# Shaping a Helical Minibinder to a Carrier Domain

A serine flanked by an aspartate and a leucine marked this site, in the motif where carrier proteins typically receive their phosphopantetheine arm. The target was a carrier domain-containing protein from a Puniceicoccaceae bacterium, and the binder had 90 residues. All structures and binding outcomes here were computed, and none was measured.

Target sequence: MQIEEFIIQVEESLEGVPTGSIEPSTAFQELKEWDSLALLTLSDSIDIACGVLLKKNEIDSCLTVEALFELVKSKT

Starting binder: NNEEEEEELREMVKDYGEVFMDELRKEGLSEEDIKEAFEDFKEEYDNIRAAAEALGEEEDEDESEIEVRINRRALRIVFLEIKEKIRKRQ

A model of the two together, with the target as the first chain:
């Protein structure tokens, strides 16, 4: 999976975030759209797309979308 | 090892539940409303597990991973409903 496809997964997990507004450098956990629902939705999307079950503390440690993408790739 | 992996998965389920409960408290729900939300979660959990068993096949993953997925899905359903109700009250 390419980072552009991963970004789409992140955008779809964040209710109300504008299409195309997420970049690899985006601090997604600081967005107003980031909440417990977003956490659960993103975790589910990553599991479906990549077969990776991320722990909450692993997600919390990723400041940017790119960091999360690299973590997911390291587990595939 | 298998035991360490199973413990990590159980911790994931616990973490999701704690985040859910903490967020409901932040939204100002009473303990009685939170208790009702937990009962709704248990109903959704049972519905999802029954549906998965009716399909007759889980993937080759172990029970701990299945448990994480079912818990996460049930929590997401209940949380979405509550968030929509709270937004409409504003």
């Amino acid at each position: 999976m390419q980072i552009e496809e991963f970004i789409i997964q992140v955008e779809e997990s964040l209710e109300g975030v504008p299409t195309g507004s997420i970049e690899p450098s985006t601090a997604f956990q600081e967005l107003k759209e980031w909440d417990s629902l977003a956490l659960l939705t993103l975790s589910d999307s990553i599991d479906i797309a990549c077969g990776v079950l991320l722990k909450k503390n692993e997600i919390d440690s990723c400041l940017t979308v790119e960091a999360l993408f690299e973590l997911v790739k390291s587990k595939t | 090892n298998n035991e360490e992996e199973e413990e990590e998965l159980r911790e994931m389920v616990k973490d999701y539940g704690e985040v859910f409960m903490d967020e409901l408290r932040k939204e100002g729900l009473s303990e009685e409303d939170i208790k009702e939300a937990f009962e709704d979660f248990k109903e959704e959990y049972d519905n999802i597990r029954a549906a998965a068993e009716a399909l007759g096949e889980e993937e080759d993953e172990d029970e701990s991973e299945i448990e994480v997925r079912i818990n996460r899905r049930a929590l997401r359903i209940v949380f979405l409903e509550i968030k929509e109700k709270i937004r409409k009250r504003q």

On the target, that serine, S36, lay beside D35 and L37. The site continued past L40 to acidic D44 and D47, then to L53, L54, K55 and K56. The binder faced it with helices 1 and 3. Every mutation below was made in the binder and judged against the parent sequence, the best design up to that point.

## Design 1: D15E, V19A, E23D

Binder D15 had rested against target K56, V19 against S36 and K56, and E23 had hydrogen-bonded to S36. The modelled interface after these mutations was plausibly more stable, and this became the parent sequence.

E15 and A19 only grazed the target, but D23 bonded to both the side chain and backbone of S36, despite the like charge of nearby D35. Binder Y16 gained L39 and K56, while E8 and M12 lost K55. Shorter side chains may have seated helix 1 better, though no mutation was isolated.

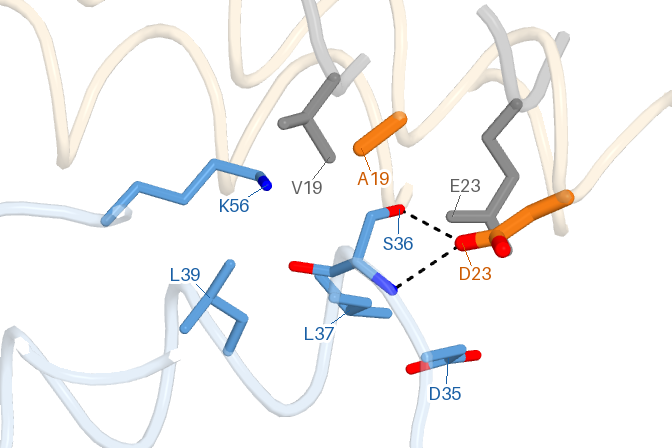
E23D and V19A near target D35, S36 and K56, with old side chains gray, new ones orange and target residues blue. Throughout, dashed lines are the polar contacts of just the one model drawn; some don't hold up in repeat predictions, and the text doesn't count them.

## Design 2: L9A, D33Q

Neither L9 nor D33 had steadily touched the target. Predicted affinity stayed about level, and the parent sequence was kept. The replacements also made no lasting contact, which probably explained the tolerance.

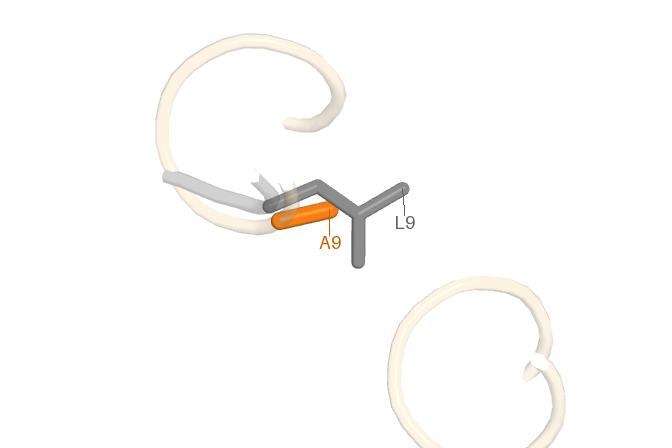
L9A, with no target residue close enough to draw.

## Design 3: F20Q, E65Y, L80F

F20 had brushed target S36, E65 had met L53, and L80 had met L37. The target was predicted to find this variant a looser partner, and it was dropped. It could not be placed reliably, so contacts offered no explanation.

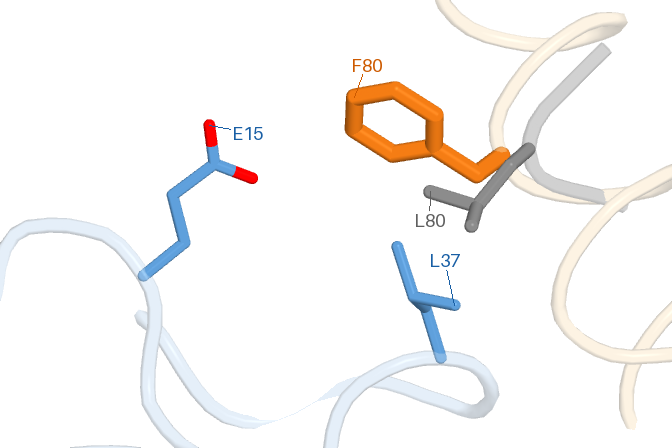
L80F beside target E15 and L37.

## Design 4: E65I, L80K, K83R

E65 and L80 had touched target L53 and L37, while K83 had formed a salt bridge with D35. The modelled interface was about as stable as before, so the parent sequence stood.

I65 only skimmed L53, K80 kept L37, and R83 paired with target E15 and D35. Lysine's hydrocarbon stem apparently could stand in for leucine here.

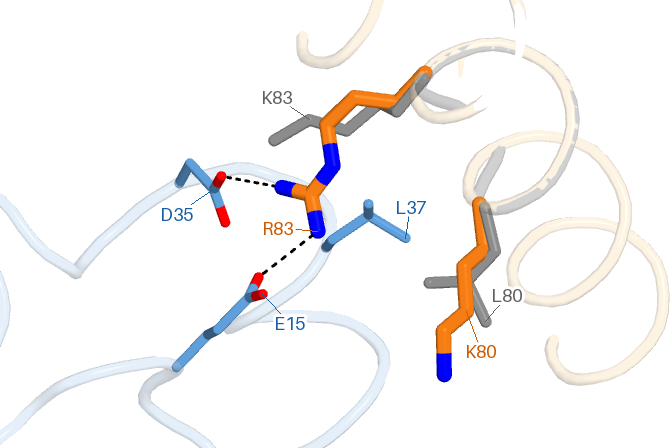
K83R and L80K near target E15, D35 and L37.

## Design 5: A19S, L75Q

A19 had lightly touched target S36 and K56, and L75 had grazed L40. Predicted affinity fell, and both mutations were discarded.

S19 brushed only K56, and Q75 leaned on L40, but binder Y16 lost L39, L40 and K56. The added polar groups may have unsettled this aromatic contact.

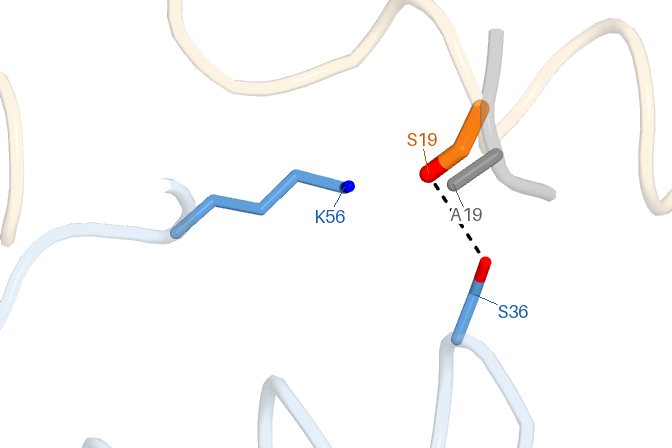
A19S near target S36 and K56.

## Design 6: D23E, R72E, K83L

D23 had bonded to target S36, R72 had engaged L40, S43 and D47, and K83 had paired with D35. The variant was predicted to be a much looser partner and was set aside.

No dependable binding geometry emerged. Removing two positive charges and adding a negative one opposite an acidic surface was a plausible cause.

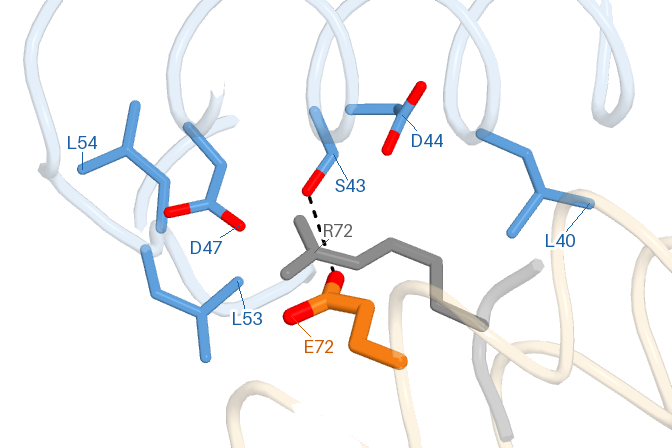
R72E near target L40, S43, D44 and D47.

## Design 7: D23N, R72M, F79W

D23 had held target S36, R72 had bridged to D47, and F79 had lain against L40. The modelled interface was far less stable, and the parent sequence remained.

The binder's position was uncertain. Asparagine altered hydrogen bonding, methionine removed a charge and tryptophan added bulk, but their effects could not be separated.

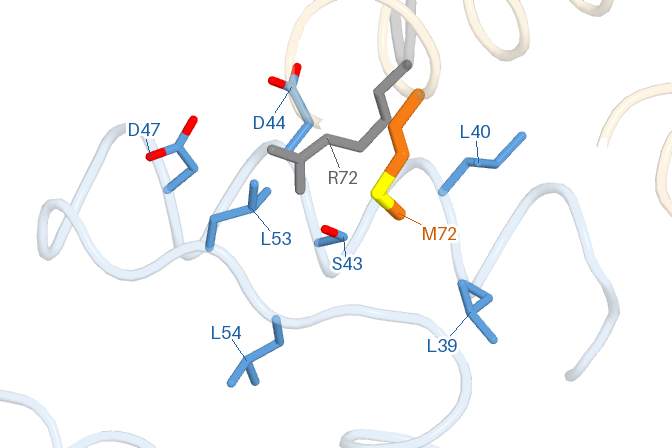
R72M near target L40, D47 and L53.

## Design 8: F38A, V68K, R76L

F38 had made no steady contact, V68 had grazed target L53, and R76 had touched L40 and hydrogen-bonded to T41. Computed affinity stayed roughly level, and nothing was carried forward.

A38 remained out of contact, K68 still grazed L53, and L76 lay against D44. The bond to T41 therefore seemed dispensable.

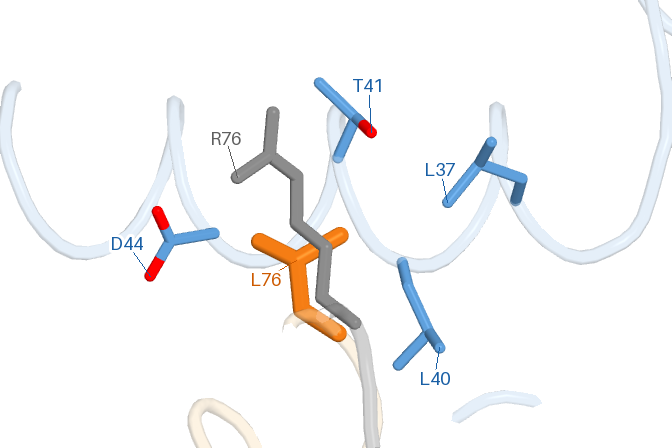
R76L near target L40, T41 and D44.

## Design 9: Y16R, L75F

Y16 had nestled against target L39, L40 and K56, with L75 at the edge of L40. The model made this variant a far looser partner, and it was dropped.

It found no reliable placement. Arginine plausibly suited two leucines and a lysine poorly, although F75 could also have contributed.

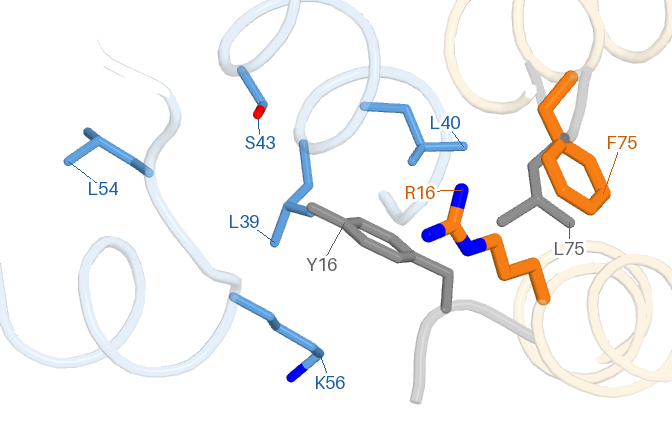
Y16R and L75F near target L39, L40 and K56.

## Design 10: Y16F, R72Q, L75E

Y16, R72 and L75 had all bordered target L40, and R72 had also bonded to S43 and D47. The modelled interface was less stable, leaving the parent sequence in place.

The arrangement was unresolved. Phenylalanine kept the ring without its hydroxyl, but the shift toward negative charge on helix 3 could equally have been responsible.

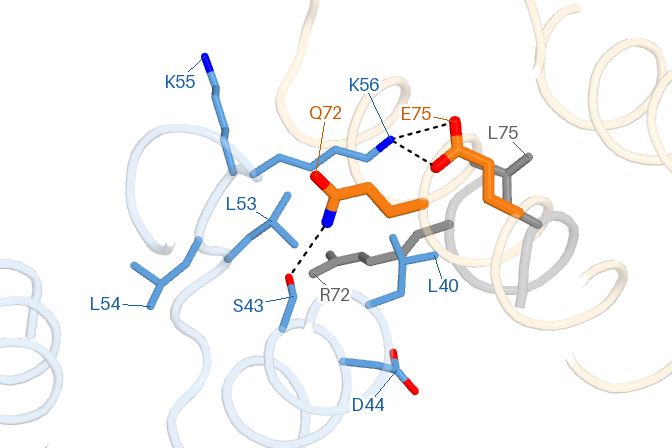
R72Q and L75E near target L40, S43 and D44.

## Design 11: Y16W, F79L, E84A

Y16 had touched target L39, L40 and K56, F79 had met L40, and E84 had no steady partner. Predicted affinity declined, and the mutations were not kept.

W16 preserved tyrosine's contacts, L79 shifted to L37, and A84 stayed clear. Thinner cover over L40 may have mattered, but the contacts gave no firm explanation.

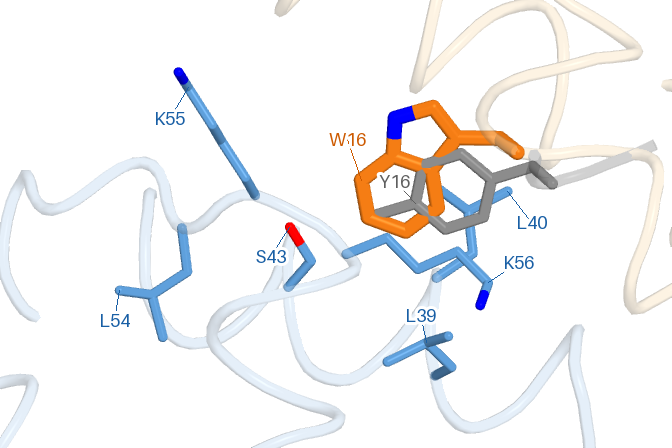
Y16W near target L39, L40 and K56.

## Design 12: D23Y, L80Q

D23 had bonded to target S36, and L80 had covered L37. The variant was expected to be a much looser partner and was discarded.

The model could not settle on a complex. A bulky ring probably could not reproduce aspartate's short-range hydrogen bonds, while glutamine offered L37 a more polar neighbor.

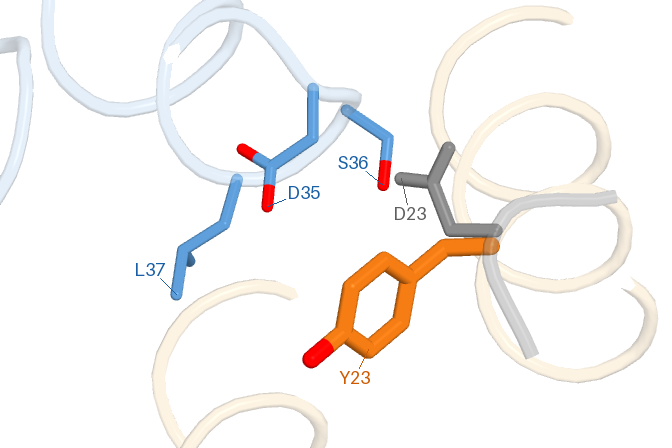
D23Y, laid onto the earlier design's pose, near target D35, S36 and L37.

## Design 13: K35E, E39K, D62P

Binder K35 and E39, in helix 2, and D62, in a loop, had made no steady target contact. The modelled interface was plausibly more stable, and this became the parent sequence.

The new residues also stayed off the target, so contacts did not explain the gain. Proline may have stiffened the loop, or the exchanged charges may have suited the binder's fold.

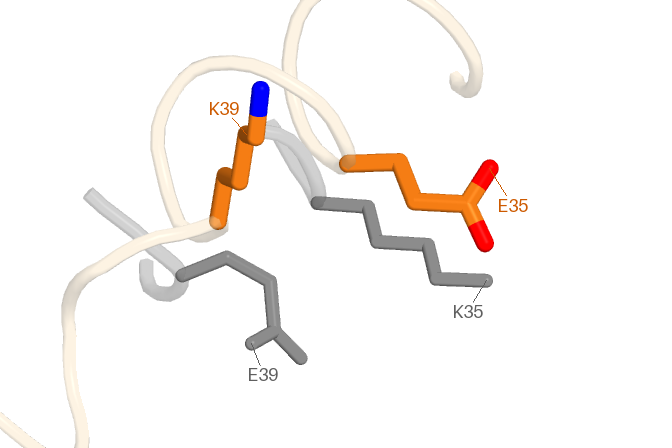
K35E and E39K, with no target residue close enough to draw.

## Design 14: Y16Q, V68R, R69F

Y16 had lain against target L39, L40 and K56, V68 had brushed L53, and R69 had paired with D47. Predicted affinity fell sharply, and the parent sequence was retained.

No trustworthy complex formed in the model. Losing both an aromatic ring and a salt bridge was a likely reason.

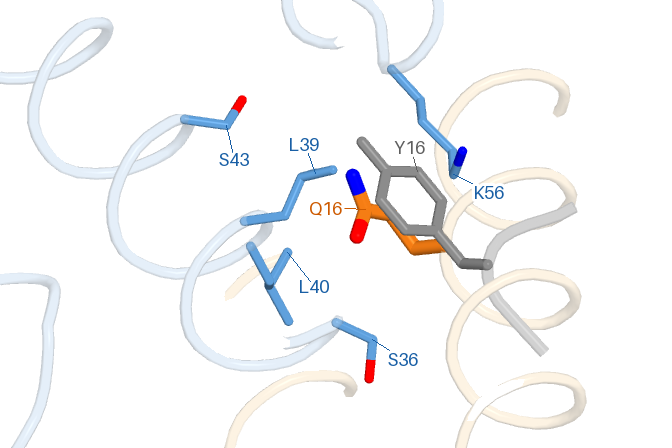
Y16Q near target L39, L40 and K56.

## Design 15: E15F, D23E, L75F

Binder E15 had touched target K56, D23 had bonded to S36, and L75 had skimmed L40. The variant was predicted to be a far looser partner and was not kept.

F15 reached L39 and K56, while binder Y16 lost both, and F75 still only skimmed L40. E23 stayed near D35 but no longer hydrogen-bonded to S36. The longer acid may have kept the repulsion without the compensation, and F15 may have displaced Y16.

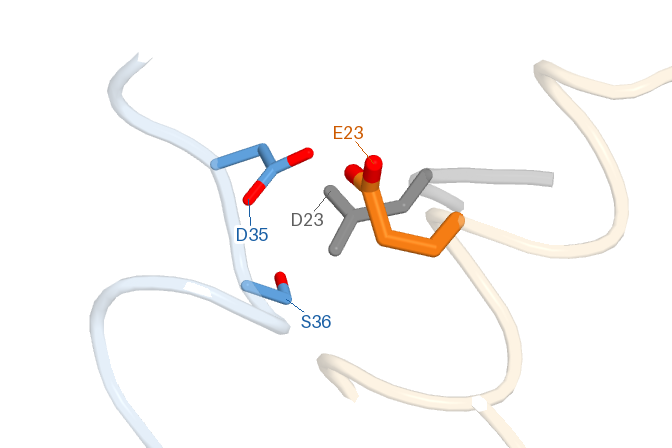
D23E near target D35 and S36, with the old binder laid onto the new pose.

## Design 16: R72M, R76L

Both arginines had touched target L40. R72 had also hydrogen-bonded to S43 and the L54 backbone, and R76 to T41. The modelled interface was far more stable, and this became the parent sequence.

M72 spread across L40, L53 and K55, L76 covered L40, T41 and D44, and binder Y16 gained a hydrogen bond to the K56 backbone. Nonpolar side chains probably buried L40 without the cost of stripping water from arginines. Each mutation had appeared earlier in other company without benefit, so context evidently mattered.

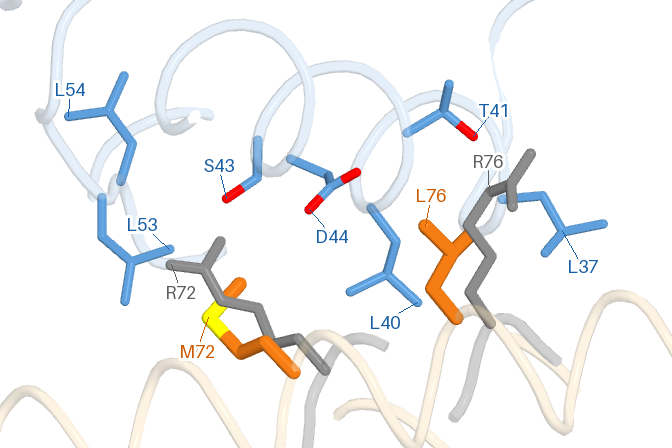
R72M and R76L near target L40, T41, D44 and L53.

## What the predictions favored

Design 16 was the best overall, with a confidently modelled interface and far better predicted binding than the start. It carried D15E, V19A, E23D, K35E, E39K, D62P, R72M and R76L.

Final binder: NNEEEEEELREMVKEYGEAFMDDLRKEGLSEEDIEEAFKDFKEEYDNIRAAAEALGEEEDEPESEIEVRINMRALLIVFLEIKEKIRKRQ

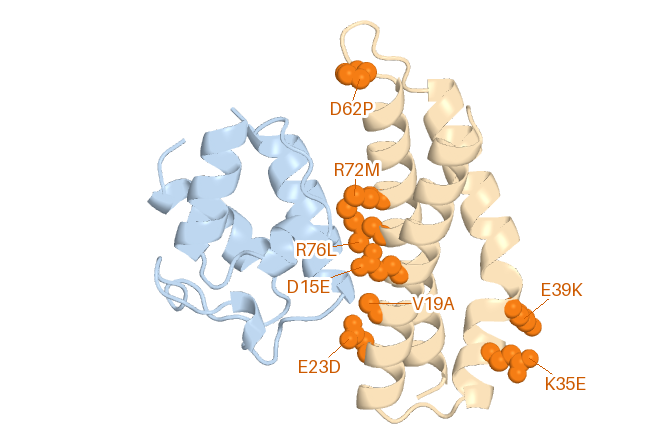
The final complex, with the target pale blue, the binder pale orange and side chains differing from the start as orange spheres.

The predictions favored a nonpolar center, with binder Y16, M72, L76 and F79 around target L40, V68 against L53, and L80 against L37. At the edges, they favored a short acid at binder position 23 to hydrogen-bond with target S36, and positive R69 and R73 opposite D47 and D44.

Every design that replaced Y16 or D23 was predicted to bind less well, as was every one that changed L75 or F79, although always alongside other mutations. Those replacements, and added negative charge facing the target's aspartates, appeared best avoided.